# Reading the interface between a minibinder and a Lingula protein

The target is baculoviral IAP repeat-containing protein 7-B-like from Lingula unguis, or possibly one domain of it: MRVEDFAVDALFAGPAYPQFTDICNRRATFGTWPLFLPELPDKLQAAGFFYTGFCDYVTCFYCGGQLRNWEDEGGSLTNVAWLEHARWVPRCPFLIAEKGQQFIDMVQSIYPPK

The starting design is a helical minibinder of 67 residues: SNLVYALIYRIKRDAKDSMPSEEVRRIQLIVLVGDRDEIRRAYDEKKDELERISPEIVRLFEELLAQ

This is the structural model for those sequences.
């Protein structure tokens, strides 16, 4: 008997917000985005996030992880949305599939959550 | 980018026995989250030491900063 037998339905449930699997649907949510950080919405959509409509809260369509308190990017060479996704929710299946475990391990080793 | 990954990995691999671990992590963090000016300053500060440790680290820094 495998541990997974008890969670088979959860493992096959897929994304928490299936309607936001399509990036065009995620993009549509940023029409009321409140921060004057003009490149951030494109980065957020690419990293799996849609805007919740409340403050600067965004939610990943797959893992349901919610991130907030977005700041000026500072010109980093790494996409800040992917960085924070890997920092706070390193086990997200969408993140793993898109960025790979090596990226996630690097972020976790160097820049983990407080 | 692949260059950021390569540089962070190479720094860990090649400098871990030659520099204090806190200093290695500081440089890696600057490469990961810093802007070009911050990366340039860190590189300029450490270039001679890094070249003695691993010329490949210097090559990767220069390639990254040339983008």
């Amino acid at each position: 008997m495998r541990v997974e037998d008890f969670a088979v339905d959860a493992l096959f449930a897929g994304p928490a917000y299936p309607q936001f699997t399509d990036i065009c649907n995620r993009r549509a949510t940023f029409g009321t985005w409140p921060l004057f950080l003009p490149e951030l919405p494109d980065k957020l959509q690419a990293a799996g996030f849609f805007y919740t409509g409340f403050c600067d809260y965004v939610t990943c369509f797959y893992c349901g992880g919610q991130l907030r308190n977005w700041e000026d990017e500072g010109g980093s060479l790494t996409n800040v949305a992917w960085l924070e996704h890997a920092r706070w929710v390193p086990r997200c299946p969408f993140l793993i599939a898109e960025k790979g475990q090596q990226f996630i391990d690097m972020v976790q080793s160097i820049y983990p959550p407080k | 980018s692949n260059l950021v990954y390569a540089l962070i990995y190479r720094i860990k691999r090649d400098a871990k026995d030659s520099m204090p671990s806190e200093e290695v992590r500081r440089i890696q963090l600057i490469v990961l989250v810093g802007d070009r000016d911050e990366i340039r300053r860190a590189y300029d500060e450490k270039k001679d030491e890094l070249e003695r440790i691993s010329p490949e680290i210097v090559r990767l820094f220069e390639e990254l900063l040339a983008q």

The site has a hydrophobic, helical face formed by the target's Leu83, Phe103, Met106, Val107 and Ile110, with polar Gln102 and Ser109 alongside. Target loops add Leu77, Thr78, Asn79, Tyr111 and Pro112. At the start, the binder's first helix offers Tyr5 and Ile8 to this face, and its second offers Gln28, Leu29, Leu32 and Val33.

All structures and outcomes here are computed predictions, with no assay behind them. Each step edits the best design so far, called the reference, and is compared with it.

## 1. Position 42

Valine in place of the binder's Ala42 is expected to make little difference. Neither side chain has a steady contact with the target from this spot in the third helix, so the extra bulk has nothing there to grip. The starting design remains the reference.

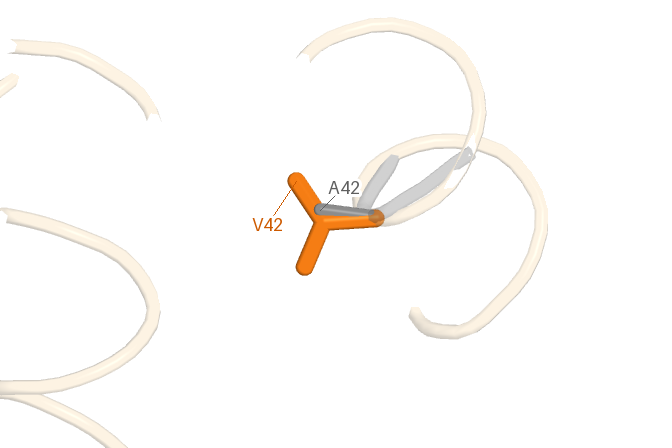
Valine in place of Ala42, with the old binder laid onto the new pose, the old side chain gray and the new one orange; target residues, blue in close-ups, are too distant to appear. In every panel, a dashed line is a polar contact in that particular model; the text follows the consensus of the predictions, so the two can differ.

## 2. Positions 25, 29 and 33

Leucine in place of Arg25, phenylalanine in place of Leu29 and tyrosine in place of Val33 are together expected to hurt badly. In the reference, these second-helix residues all meet the target: Arg25 grazes Ile110, Leu29 rests on Ile110 and Tyr111, and Val33 sits against Leu83. The variant has no reliable pose. Aromatic rings may be too large here, though no single edit can be blamed, and none is kept.

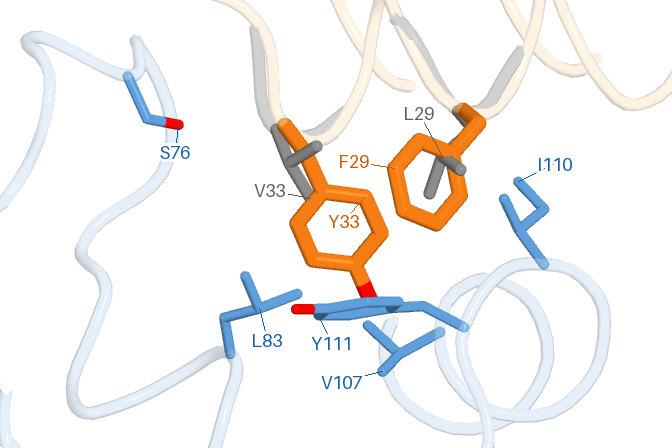
Phenylalanine in place of Leu29 and tyrosine in place of Val33, overlaid on the earlier pose near the target's Leu83, Val107, Ile110 and Tyr111.

## 3. Positions 34 and 35

With tyrosine in place of Gly34 and leucine in place of Asp35, predicted binding falls sharply. Both lie in the binder loop after the second helix, where Gly34 brushes the target's Leu77 and Asp35 has no lasting contact. The variant cannot be placed with confidence, perhaps because bulky residues disturb the turn. The reference stands.

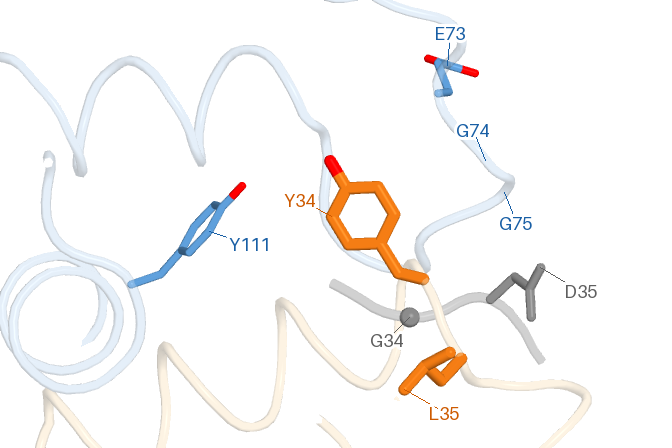
Tyrosine in place of Gly34 and leucine in place of Asp35, overlaid on the earlier pose with the target's Glu73, Gly74, Gly75 and Tyr111.

## 4. Position 34

Arginine in place of Gly34, on its own, is expected to hurt severely. Again no dependable pose emerges, and losing a faint touch on the target's Leu77 hardly explains that. Glycine can adopt backbone angles that other residues find costly, so the loop may need it to turn, which would also fit the tyrosine result. Gly34 stays.

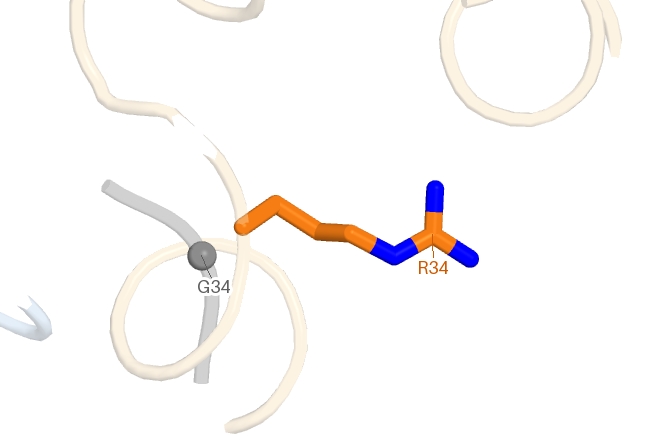
Arginine in place of Gly34, overlaid on the earlier pose, with no target residue near enough to draw.

## 5. Positions 4, 5 and 34

This step puts threonine in place of Val4, tryptophan in place of Tyr5 and tyrosine in place of Gly34, and the set is expected to hurt greatly. In the first helix, Val4 had no steady target contact, while Tyr5 lay against the target's Met106. The new pose is too uncertain to read. Losing Gly34 could suffice, so we learn little about the other edits, and all are dropped.

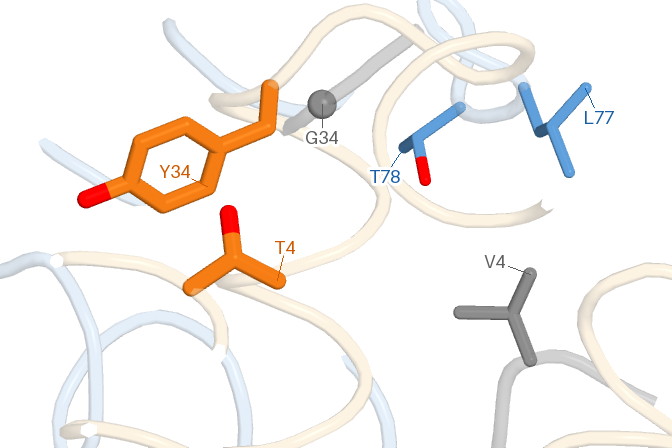
Threonine in place of Val4 and tyrosine in place of Gly34, overlaid on the earlier pose with the target's Leu77 and Thr78.

## 6. Positions 25 and 64

Isoleucine in place of Arg25 with alanine in place of Leu64 gives a far poorer prediction. Arg25 only skimmed the target's Ile110, and Leu64, in the fourth helix, made no steady contact, so the contacts do not explain why no credible pose remains. Trimming a leucine might weaken the binder's own core, or position 25 may need arginine's flexible reach. The reference is unchanged.

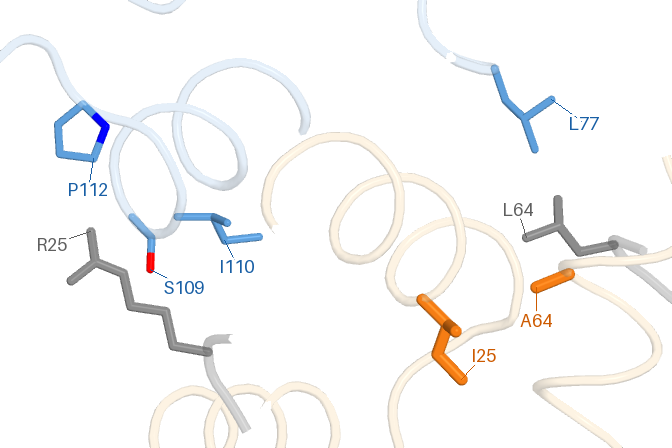
Isoleucine in place of Arg25 and alanine in place of Leu64, overlaid on the earlier pose with the target's Leu77, Ser109, Ile110 and Pro112.

## 7. Positions 16 and 28

Arginine in place of Lys16 and alanine in place of Gln28 are expected to help. Loop position 16 stays clear of the target, while Ala28 meets the target's Ile110 as glutamine did. Elsewhere, the binder's Lys12 gains hydrogen bonds to the backbone and side chain of the target's Ser109, and Arg25 settles onto Ile110. A small, helix-friendly alanine may let the surfaces close up, although neither edit is tested alone. This design becomes the reference.

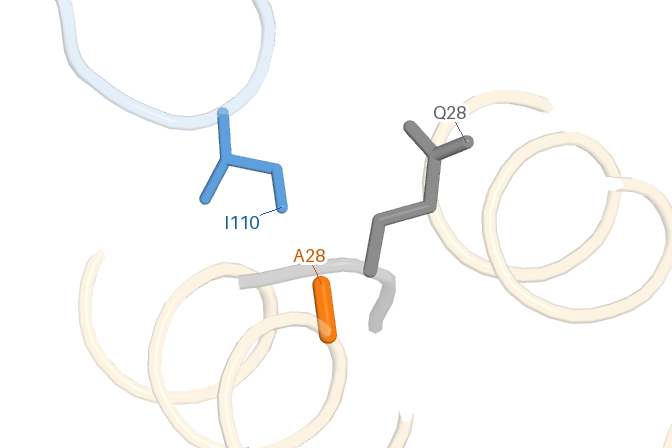
Alanine in place of Gln28, beside the target's Ile110.

## 8. Positions 28, 30 and 44

Serine in place of Ala28, threonine in place of Ile30 and glutamate in place of Asp44 are expected to hurt. Ser28 still meets the target's Ile110, but Thr30 loses isoleucine's contact with the target's Leu77. Position 44, in the third helix, stays off the interface.

The pose also shifts. The binder's Val4 reaches Leu77, and Tyr5 trades the target's Gln102 for Lys99 and Phe103. The binder's Lys12 loses the Ser109 backbone, and Arg25 leaves Tyr111. Hydroxyl groups may be poor partners for leucine and isoleucine here. The edits are discarded.

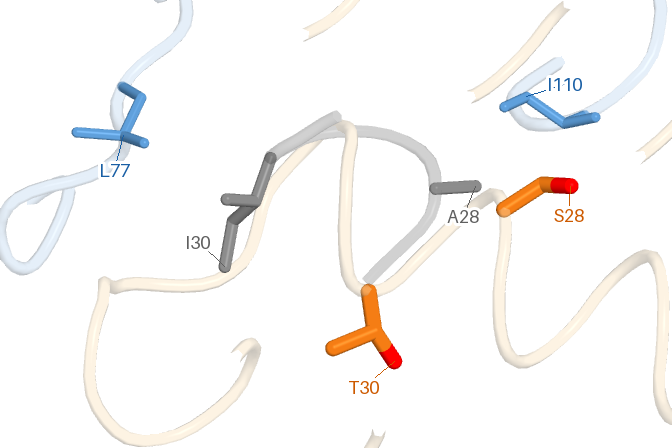
Serine in place of Ala28 and threonine in place of Ile30, with the target's Ile110 and Leu77.

## 9. Positions 12 and 35

Predicted binding weakens with asparagine in place of Lys12 and glutamate in place of Asp35. Lysine reached from the first helix to hydrogen-bond with the target's Ser109, whereas the shorter asparagine only grazes Ser109 and Ile110. Glu35 loses the bond that aspartate makes to the target's Thr78 in the reference, and the binder's Glu38 lets go of Leu77 and Thr78. With polar contacts lost on both flanks, the cause cannot be pinned on one edit. Neither is kept.

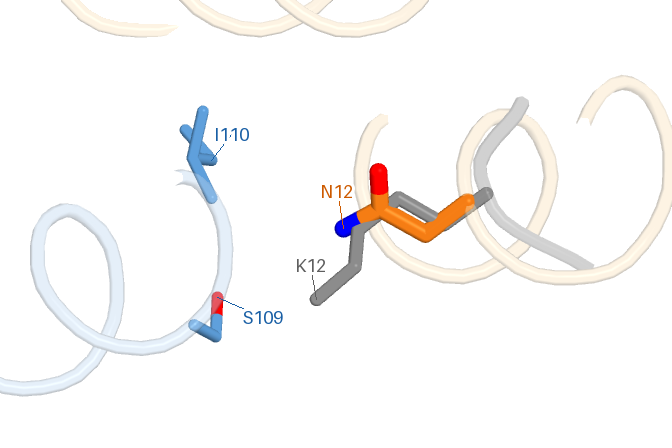
Asparagine in place of Lys12, near the target's Ser109 and Ile110.

## 10. Positions 42 and 47

Isoleucine in place of Ala42 and arginine in place of Lys47 leave the prediction essentially level. Both third-helix positions lack steady target contacts before and after. Position 42 seems to tolerate a branched side chain without profiting from it, and the reference stays.

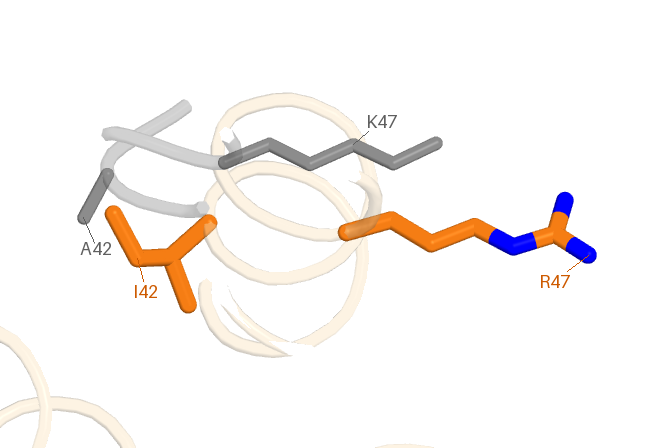
Isoleucine in place of Ala42 and arginine in place of Lys47, with no target residue in drawing range.

## 11. Positions 5 and 33

Asparagine in place of Tyr5 and tyrosine in place of Val33 are expected to hurt heavily. In the reference, Tyr5 leans on the target's Gln102 and Met106. Val33 nestles among the target's Leu77, Leu83 and Phe103, and its backbone hydrogen-bonds to Asn79. The variant finds no convincing pose. As in step 2, a ring may overfill valine's space, though the other edit could contribute. Both are set aside.

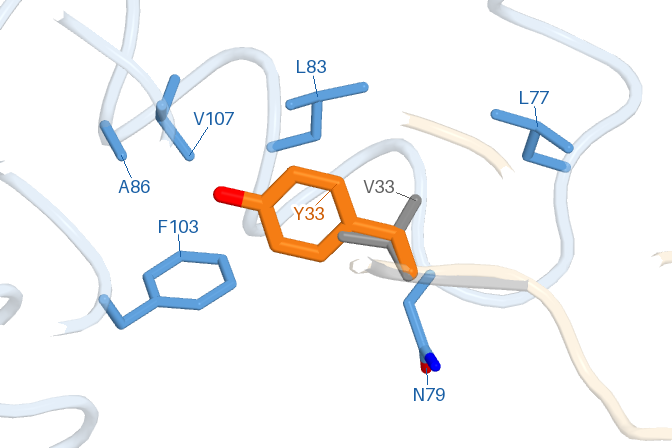
Tyrosine in place of Val33, overlaid on the earlier pose among the target's Leu77, Asn79, Leu83 and Phe103.

## 12. Position 63

Alanine in place of Glu63 is expected to help. This fourth-helix position has no steady target contact in either form. Elsewhere, the binder's Asp35 gains packing against the target's Thr78, while Lys12 loses its bond to the Ser109 backbone. These shifts do not clearly explain the gain, which might come from a steadier helix or the loss of a negative charge. The variant is the new reference.

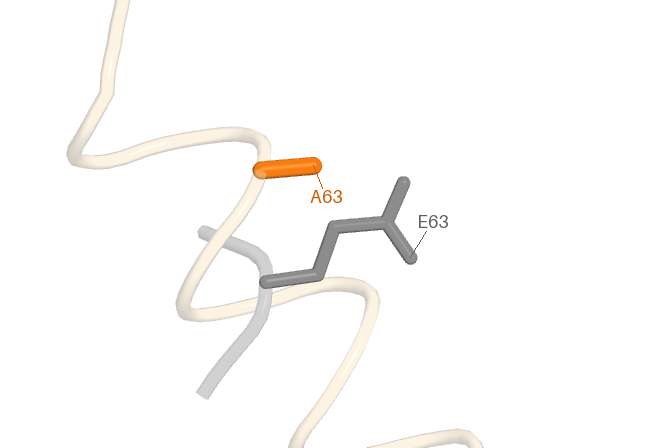
Alanine in place of Glu63, with no target residue close enough to show.

## 13. Positions 5, 32 and 35

Together, glutamate in place of Tyr5, valine in place of Leu32 and glutamate in place of Asp35 are expected to help. Tyrosine had lain across the target's Gln102, Phe103 and Met106, bonding to the Phe103 backbone, whereas Glu5 simply hydrogen-bonds to Gln102. Val32 keeps leucine's contacts with the target's Phe103 and Met106 but exchanges Val107 for Ile110. Glu35 still rests on Thr78 and moves its hydrogen bond from there to Asn79.

The binder's Val4 also replaces Ile8 against Met106, and Glu38 loses some packing on Thr78. Carboxylates suit the target's amide side chains, and valine keeps the center hydrophobic, but the credit belongs to the set. Glu35 also appeared in step 9, so its effect may depend on its company. All three edits enter the reference.

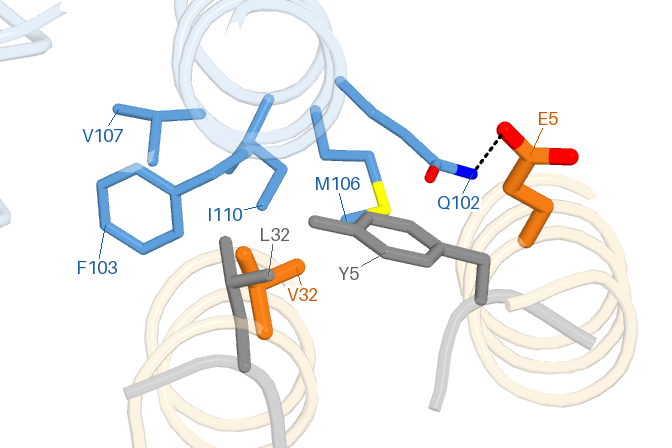
Glutamate in place of Tyr5 and valine in place of Leu32, with the target's Gln102, Phe103, Met106, Val107 and Ile110.

## 14. Position 38

Glutamine in place of Glu38 is expected to hurt a great deal. From the third helix, glutamate lies against the target's Leu77 and hydrogen-bonds to the backbone and side chain of Thr78. Glutamine keeps all this, adding packing on Thr78 and a bond to the Ser76 backbone. However, the binder's Ile30 loses Leu77, and Glu35 loses its bond to Asn79. The charged carboxylate may hold the target loop in a way that suits those neighbors, so Glu38 is retained.

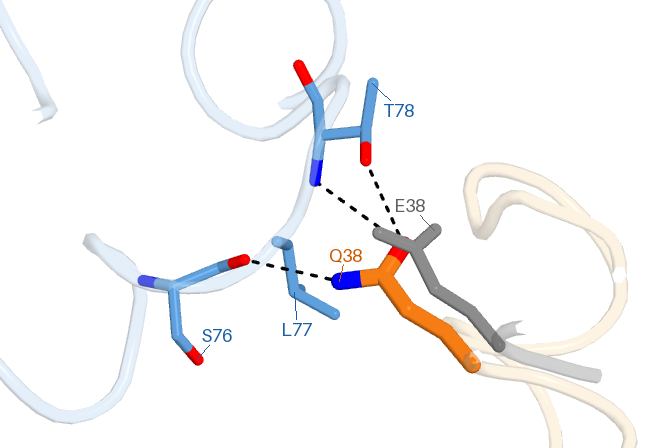
Glutamine in place of Glu38, against the target's Ser76, Leu77 and Thr78.

## 15. Positions 30 and 60

A large predicted loss follows threonine in place of Ile30 and methionine in place of Leu60. Isoleucine sat firmly against the target's Leu77, which the smaller, more polar threonine scarcely reaches. Position 60, in the fourth helix, stays off the target but could affect the fold. The echo of step 8 suggests that Leu77 prefers a hydrophobic partner, although Thr30 is never isolated. The reference holds.

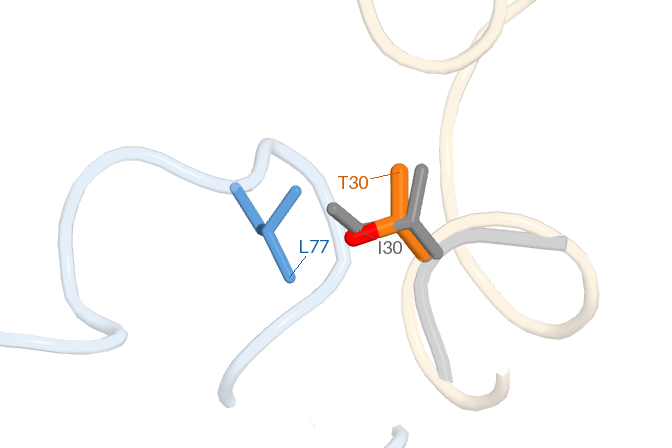
Threonine in place of Ile30, near the target's Leu77.

## 16. Positions 12, 33 and 38

Histidine in place of Lys12, tryptophan in place of Val33 and histidine in place of Glu38 are expected to hurt sharply. In this reference, Lys12 again bonds to the target's Ser109 backbone, Val33 fits against Leu83 and Phe103, and Glu38 holds Leu77 and Thr78. No trustworthy pose survives the edits. Crowding at 33 and lost charge at 38 would both fit earlier steps, and nothing is carried forward.

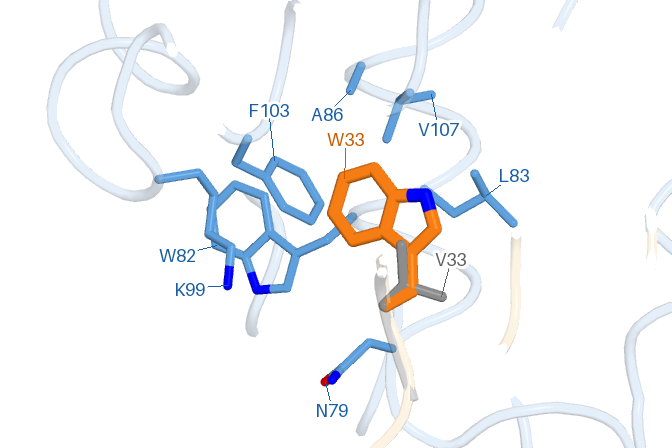
Tryptophan in place of Val33, overlaid on the earlier pose among the target's Asn79, Trp82, Leu83, Phe103 and Val107.

## 17. Positions 25, 35 and 38

With tyrosine in place of Arg25, arginine in place of Glu35 and methionine in place of Glu38, the prediction is much worse. Arg25 had stretched along the target's Ile110 and Tyr111, while the glutamates hydrogen-bonded to Asn79 and Thr78. The variant cannot be positioned reliably. Removing both carboxylates facing that target loop is a plausible cause, though Tyr25 may contribute. The reference stays.

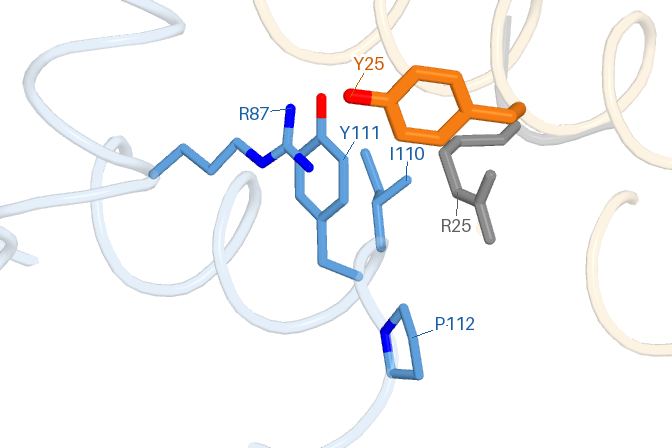
Tyrosine in place of Arg25, overlaid on the earlier pose with the target's Arg87, Ile110, Tyr111 and Pro112.

## The final design

The best design overall comes from step 13: SNLVEALIYRIKRDARDSMPSEEVRRIALIVVVGERDEIRRAYDEKKDELERISPEIVRLFEALLAQ

It differs from the start by Glu5, Arg16, Ala28, Val32, Glu35 and Ala63. Its interface is modelled with confidence, and it is expected to bind far better than the starting design.

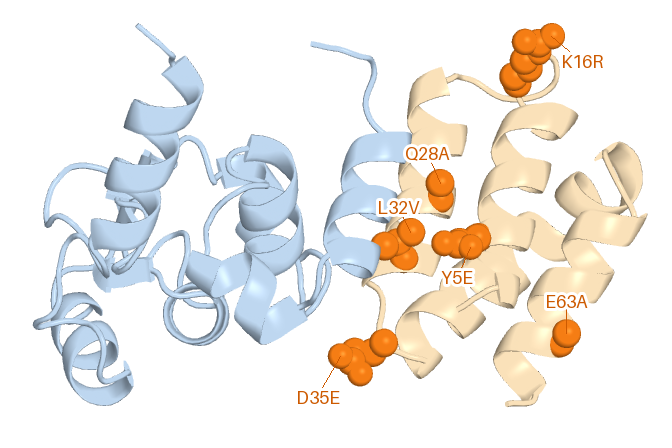
The final complex, with the target pale blue, the binder pale orange and the side chains that differ from the start as orange spheres.

## What this target wants

The predictions favor modest, nonpolar side chains at the center, mostly from the binder's second helix. Ala28, Leu29, Val32 and Val33 together cover the target's Leu83, Phe103, Met106, Ile110 and Tyr111. The binder's Ile30 meets Leu77, Val4 meets Met106, and the long side chain of Arg25 lies along Ile110 and Tyr111.

Around that center, they favor polar residues with reach: the binder's Glu5 for the target's Gln102, Lys12 for Ser109, Glu35 for Asn79 and Glu38 for Thr78.

The clearest predicted penalties, each from a single edit, come from replacing the binder's Gly34 with arginine and removing the charge of Glu38. With less certainty, since these edits came in groups, the predictions also argue against aromatic rings at 33, threonine at 30, a shorter side chain at 12 and replacing Arg25.